Engineer: The target is an ABM domain-containing protein from Streptosporangiaceae.

Target sequence: MLAVIRYSVPEAQTDQYTTQAREILDLFASQDGFVRGQVSRSVDEPNLWALVSEWEGAGFYRRALSSARMVMYPLMTLMINEPSGYEQVYAKG

Starting nanobody, numbered sequentially along the chain: QLQLVESGGGLVQAGGSMRLSCAASRNVDDIVVGWHRQAPGKQRELVAKIGDGGTDYADSVKGRFTISRDNTKNTVYLQMNSLKVEDTAVYYCAAVDELRLRMYWGQGTQVTVSS

Co-folded model of the target and the binder:
Amino acid sequence: MLAVIRYSVPEAQTDQYTTQAREILDLFASQDGFVRGQVSRSVDEPNLWALVSEWEGAGFYRRALSSARMVMYPLMTLMINEPSGYEQVYAKG
Amino acid sequence: QLQLVESGGGLVQAGGSMRLSCAASRNVDDIVVGWHRQAPGKQRELVAKIGDGGTDYADSVKGRFTISRDNTKNTVYLQMNSLKVEDTAVYYCAAVDELRLRMYWGQGTQVTVSS
């Protein structure tokens, strides 16, 4: 199961964003069902960032979101309002 | 949907006190609610937040401001004491639905601290 949370980050807030996004990912990494994740910046849109994480199932991701809600709150002002969770329908590799 | 309405703002002298209220359209005891402020020409900043893990405050207001909630009234409060001219801003209430990763905002209430 793949989670993609996108953020619109002004360049002046880049260091604050990367520090806080790392804290979220570290908390996610401590949760059951976490597989891997990354903090990523768009190669095409310099203000577009993604917090990407992979989970053994949607239930693990939802519990991790609940555990992280206080840590995630400060970045919600930069978050793009959209669904974040995707179940795998097909994979290659 | 979640609607948030702030109230309690106005003019106050430095050193004074004021309480802001954020009335929610539904129960909010299971989500994070925060107070933010935006002074003229500045970015909006988080002032305080409350959730099931407790409360948290910006360093600039710690010891002077208290966030609390009354779940029987679906209302979150910001008690502001020892107010300074630097606290002058529009104050916004916000809440997050973590299942949908969506943030809801109130319209804001002006707080003006005069010397």
């Amino acid at each position: 199961m793949l989670a993609v949370i996108r953020y619109s980050v002004p360049e002046a807030q880049t260091d604050q964003y990367t520090t806080q996004a790392r804290e979220i990912l570290d908390l996610f990494a401590s949760q059951d069902g976490f597989v891997r994740g990354q903090v990523s910046r768009s190669v095409d849109e310099p203000n577009l960032w993604a917090l990407v994480s992979e989970w053994e199932g949607a239930g693990f991701y939802r519990r991790a979101l609940s555990s992280a809600r206080m840590v995630m709150y400060p970045l919600m002002t930069l978050m793009i309002n959209e669904p974040s969770g995707y179940e795998q329908v097909y994979a290659k590799g | 949907q979640l609607q948030l309405v702030e109230s309690g703002g106005g003019l106050v002298q430095a050193g004074g006190s004021m309480r802001l209220s954020c009335a929610a359209s539904r129960n909010v005891d299971d989500i994070v609610v925060g107070w933010h402020r935006q002074a003229p020409g500045k970015q909006r900043e988080l002032v305080a937040k409350i959730g099931d893990g407790g409360t948290d405050y910006a360093d600039s207001v710690k010891g002077r401001f208290t966030i609390s909630r009354d779940n029987t009234k679906n209302t979150v409060y910001l008690q502001m004491n020892s107010l300074k001219v630097e606290d002058t801003a529009v104050y916004y209430c916000a809440a997050v639905d973590e299942l949908r990763l969506r943030m809801y905002w109130g319209q804001g209430t002006q707080v003006t601290v005069s010397s």

Analyst: All structures and outcomes here are computed predictions, with no binding measured.

Engineer: The first trial is E98I in the binder's CDR3, where Glu98 forms a salt bridge with target Arg69. What happens?

Analyst: Predicted affinity increases greatly, and this becomes the incumbent. Ile98 lies against target Leu65, Arg69 and Met72, while binder Leu99 gains contact with target Arg62. Covering this largely nonpolar patch is probably worth more than the charge pair.

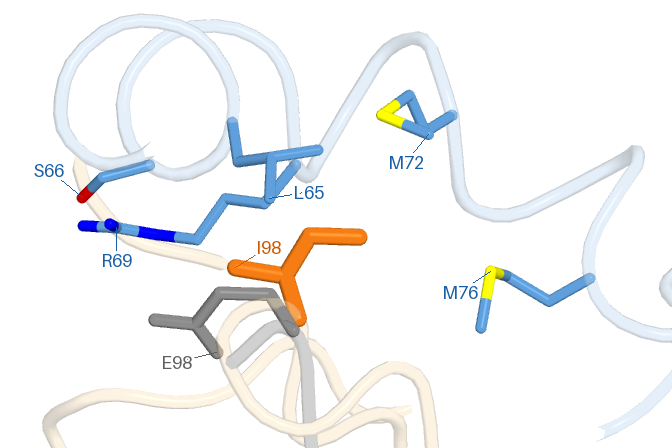
E98I beside target Leu65, Arg69 and Met72, with the old side chain gray, the new one orange and target residues blue. Dashes in these pictures mark polar contacts in a single prediction; some don't hold up in repeat predictions, and the text doesn't count them.

Engineer: What about G34A in CDR1? The glycine's backbone hydrogen-bonds to target Tyr73.

Analyst: It scores below the incumbent. Ala34 touches Tyr73, but the backbone bonds from binder positions 34 and 94 to that tyrosine disappear. Even a methyl group seems to crowd the ring.

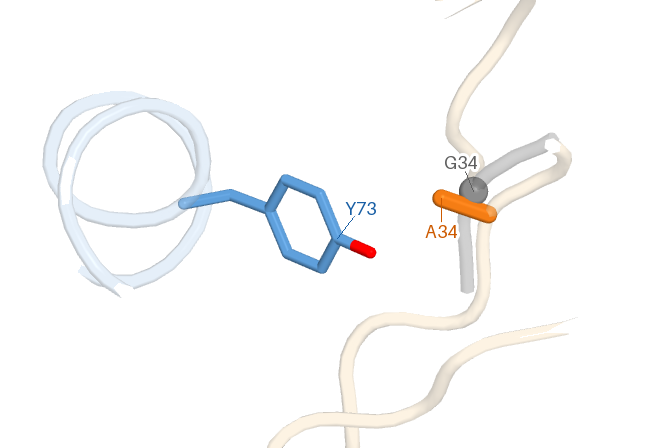
G34A with target Tyr73.

Engineer: Binder Val32 rests against target Arg69, Met70 and Tyr73. How does V32Y fare?

Analyst: Predicted binding is sharply reduced. Tyr32 keeps those partners and hydrogen-bonds to Arg69, but binder His36 and Ala94 each lose an interaction with Tyr73. The larger ring may disturb the neighboring fit, despite new contacts elsewhere.

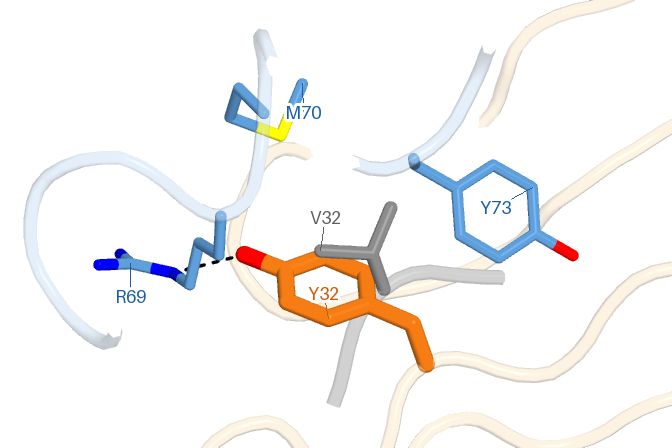
V32Y with target Arg69, Met70 and Tyr73.

Engineer: And G54V in CDR2, where the glycine only grazes target Met70?

Analyst: That is predicted to boost binding, and it is carried forward. Val54 settles against Met70, probably burying more of its hydrophobic side chain.

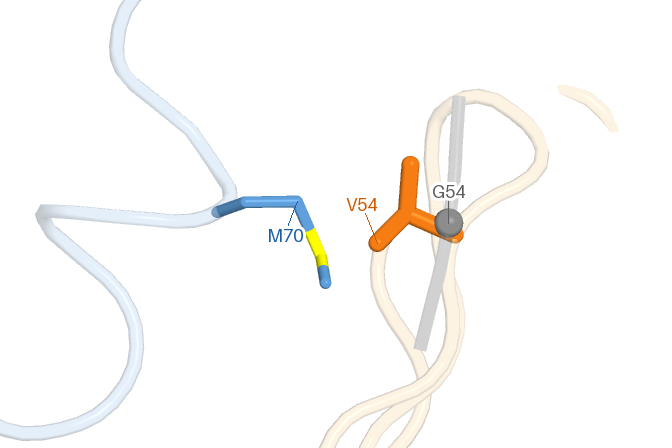
G54V beside target Met70.

Engineer: Binder Asp30 has a backbone hydrogen bond with target Arg69. What does D30W do?

Analyst: Predicted binding is essentially unchanged, so Asp30 stays. Trp30 hardly reaches Arg69, suggesting that the lost bond contributes little.

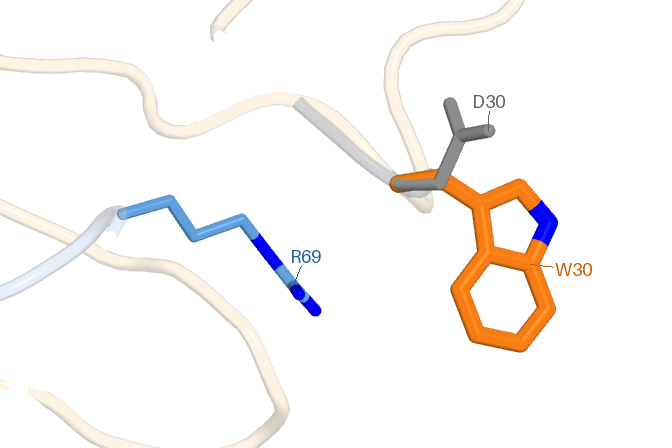
D30W near target Arg69.

Engineer: Does D30E differ, keeping the negative charge by that arginine?

Analyst: It scores about level with the incumbent and is set aside. Glu30 also gives up the bond for a marginal contact, so this position appears tolerant.

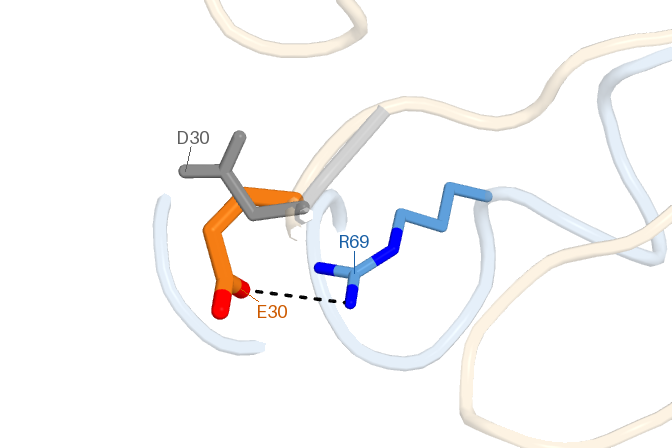
D30E near target Arg69.

Engineer: What of G34V, at the glycine bonded to target Tyr73?

Analyst: Predicted affinity is much lower. The binder shifts, Val34 has no stable contact, and binder Val32 leaves target Arg69 and Met70. Binder Arg100 also approaches the like-charged target Arg62. A branched side chain probably cannot fit the original arrangement.

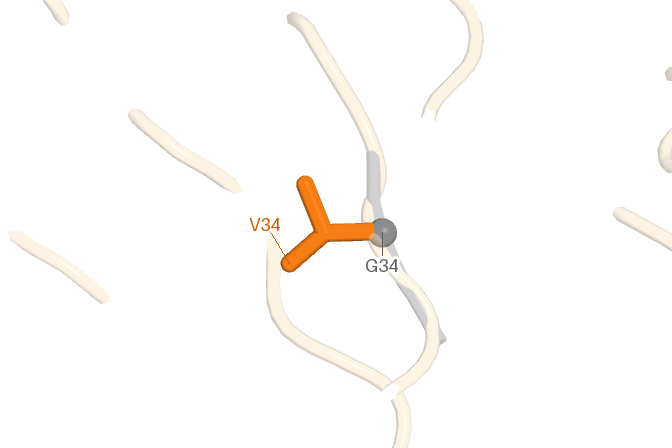
G34V, with the old binder laid onto the new pose.

Engineer: V32W puts tryptophan where valine meets target Arg69, Met70 and Tyr73. What is the result?

Analyst: It scores far below the incumbent. Trp32 retains Met70 and Tyr73, but binder Gly34 and His36 lose their hydrogen bonds to the tyrosine. As with V32Y, bulk here seems to disrupt how Tyr73 is held.

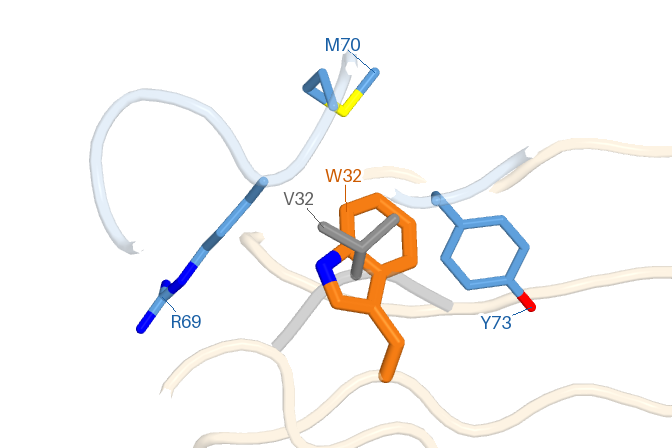
V32W with target Arg69, Met70 and Tyr73.

Engineer: Binder Ile31 has no consistent contact with the target. How does I31W compare?

Analyst: Predicted affinity is higher, and the edit joins the incumbent. Trp31 makes no consistent contact either, so the contacts do not explain the gain.

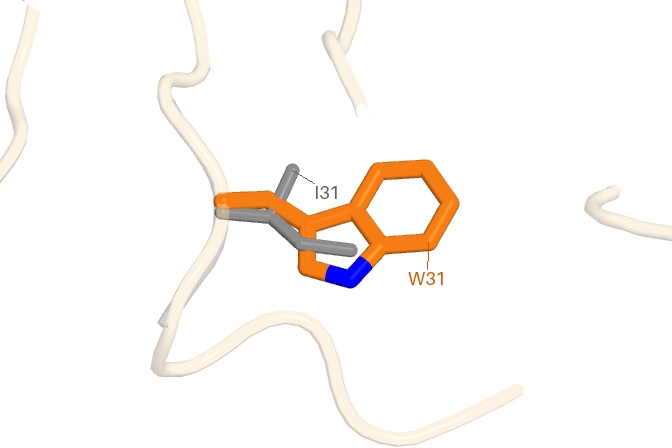
I31W in the binder.

Engineer: And A94E in CDR3? The alanine's backbone hydrogen-bonds to target Tyr73.

Analyst: This is predicted to diminish binding severely. Glu94 finds no lasting partner, and binder His36, Leu46 and Val54 lose their packing against target Tyr73, Pro74 and Met70, respectively. A longer, charged side chain is probably hard to accommodate so near the tyrosine.

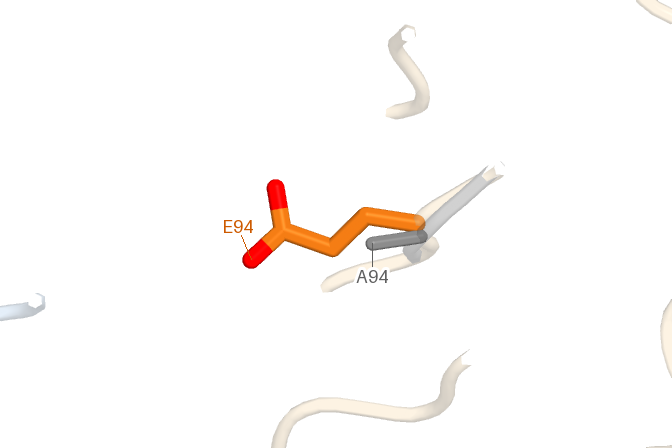
A94E, with the old binder laid onto the new pose.

Engineer: D30Q removes the charge from the aspartate whose backbone bonds to target Arg69. Does that matter?

Analyst: Predicted affinity holds about steady, and the incumbent stands. Gln30 merely brushes Arg69, while binder Leu101 picks up target Met76. Neither the charge nor the bond seems essential.

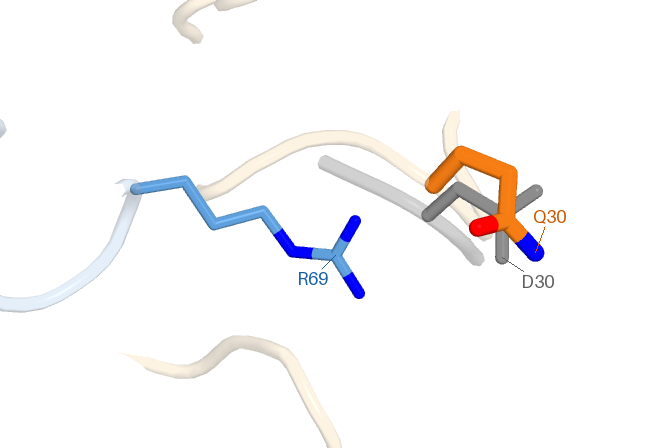
D30Q near target Arg69.

Engineer: Binder Val33 scarcely contacts target Tyr73. What follows from V33N?

Analyst: There is no appreciable change in predicted binding, so valine stays. Asn33 is equally peripheral, which may explain the tolerance, although binder Ala94 loses its bond to Tyr73.

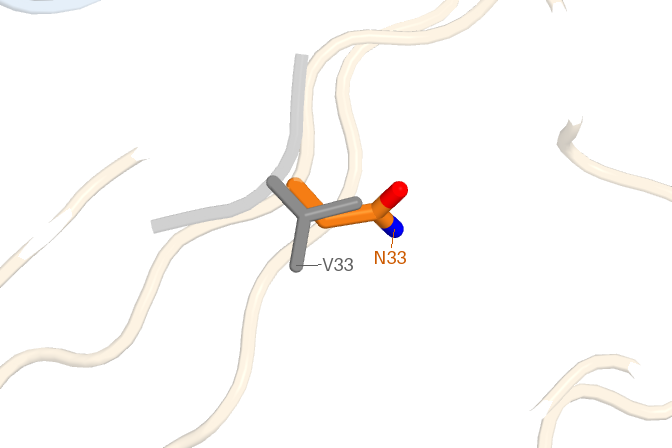
V33N in the binder.

Engineer: How about I50M in CDR2, where the isoleucine skims target Met70?

Analyst: It scores on a par with the incumbent and is not kept. Met50 also just skims Met70. Binder Leu46 loses target Pro74 and binder Ala94 its bond to target Tyr73, so those losses alone probably do not explain the declines in other trials.

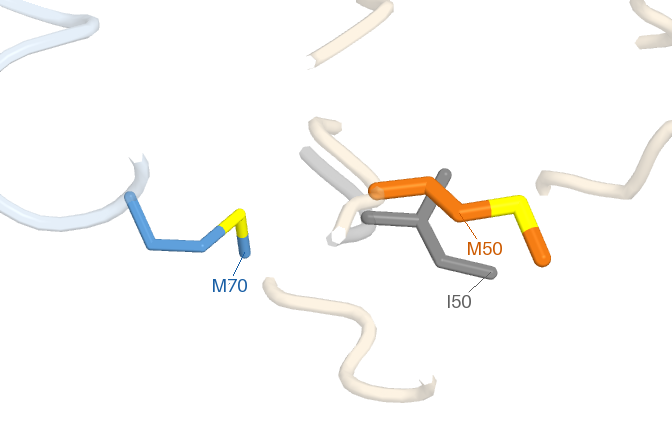
I50M near target Met70.

Engineer: Binder Ile98 sits against target Leu65, Arg69 and Met72. What does I98T give?

Analyst: Predicted affinity decreases. Thr98 keeps only Arg69. Threonine is smaller and more polar, which supports the idea that this position benefits from hydrophobic contact with Leu65 and Met72.

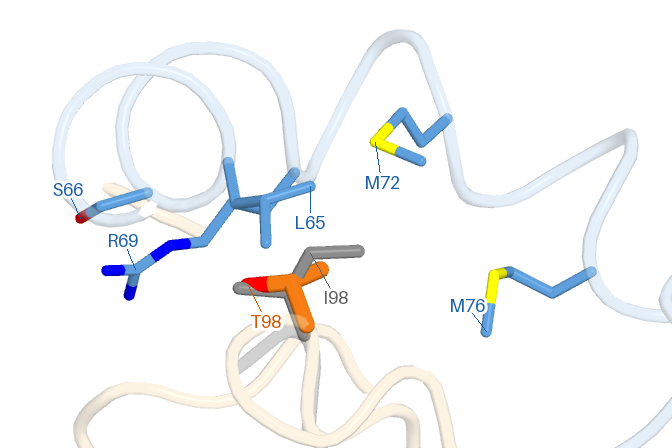
I98T with target Leu65, Arg69 and Met72.

Engineer: And G51W, at a CDR2 glycine that hardly touches target Met70?

Analyst: Predicted binding is about the same, so Gly51 remains. Trp51 lies against target Arg69 and Met70, but binder Asp52 loses its packing and salt bridge with Arg69, and binder Val54 loses Met70. The gains and losses plausibly cancel.

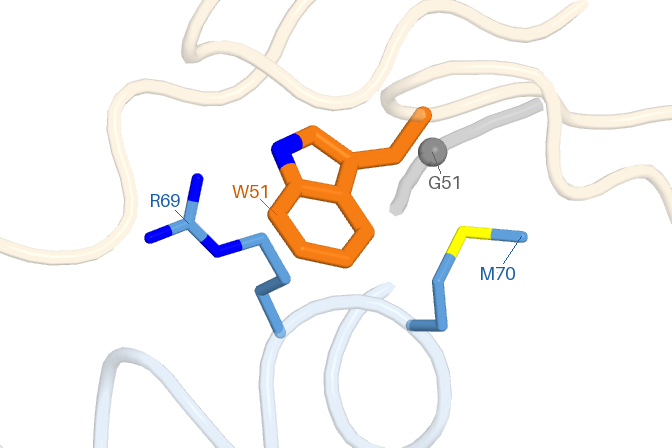
G51W with target Arg69 and Met70.

Engineer: Binder Met103 nestles against target Tyr73, Met76 and Thr77. How does M103Q do?

Analyst: Predicted binding is reduced. Gln103 hydrogen-bonds to the backbone of Met76 but gives up the methionine's packing. The polar bond apparently cannot replace that nonpolar coverage.

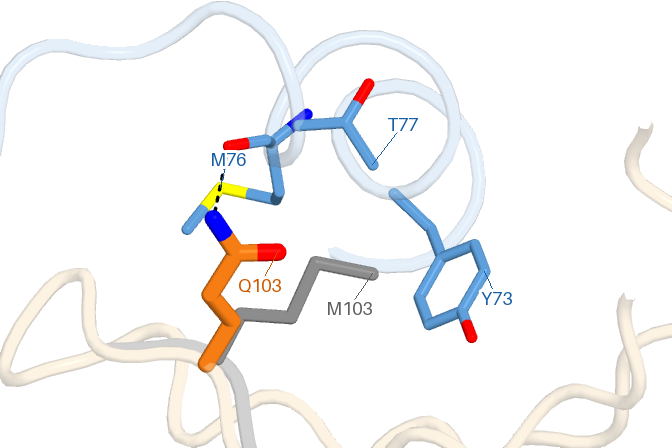
M103Q with target Tyr73, Met76 and Thr77.

Engineer: G34S introduces a small polar side chain where the glycine's backbone bonds to target Tyr73. What is the effect?

Analyst: Predicted affinity decreases steeply. Ser34 touches and hydrogen-bonds to Tyr73, yet binder His36 no longer packs against the ring and binder Ala94 loses its bond. Taken with alanine and valine, this suggests there is too little room for a side chain.

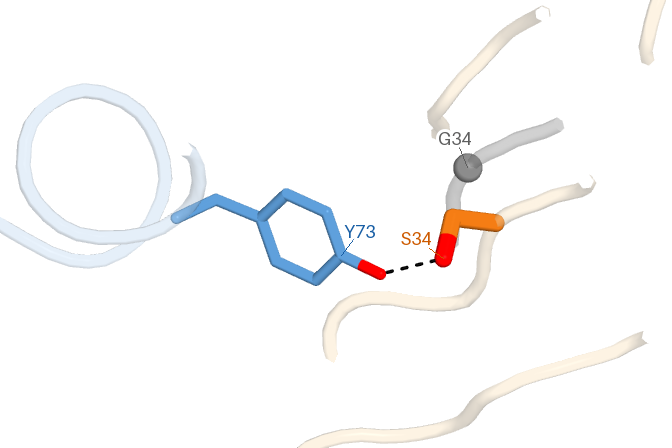
G34S with target Tyr73.

Engineer: Which design is best overall?

Analyst: The incumbent carrying E98I, G54V and I31W. Its predicted affinity is far higher than the starting design's, and its interface is modelled with confidence.

Final sequence: QLQLVESGGGLVQAGGSMRLSCAASRNVDDWVVGWHRQAPGKQRELVAKIGDGVTDYADSVKGRFTISRDNTKNTVYLQMNSLKVEDTAVYYCAAVDILRLRMYWGQGTQVTVSS

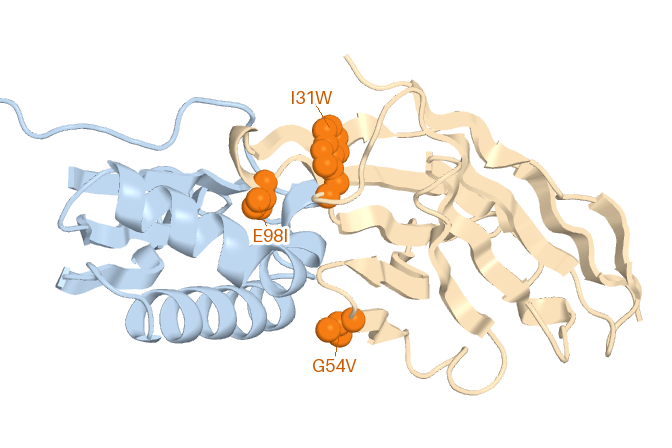
The final complex, with the target pale blue, the binder pale orange and the side chains changed by I31W, G54V and E98I as orange spheres.

Engineer: What does this target want from a binder?

Analyst: The predictions favor a close fit around target Tyr73, which sits on a helix. Binder Gly34, His36 and Ala94 supply hydrogen bonds, while Val32, Leu46, Lys49, Val96 and Met103 pack around it.

They also favor hydrophobic side chains on the nearby helical surface: binder Ile98 against target Leu65 and Met72, binder Val54 against target Met70, and binder Met103 against target Met76 and Thr77. Tryptophan is preferred at binder position 31 for reasons that remain unclear, and positions 30, 33, 50 and 51 tolerate the edits tried without benefit.

For predicted binding, the things to avoid in the binder are any side chain at 34, large aromatics at 32, glutamate at 94, and polar replacements at 98 or 103, even when they offer a salt bridge or hydrogen bond.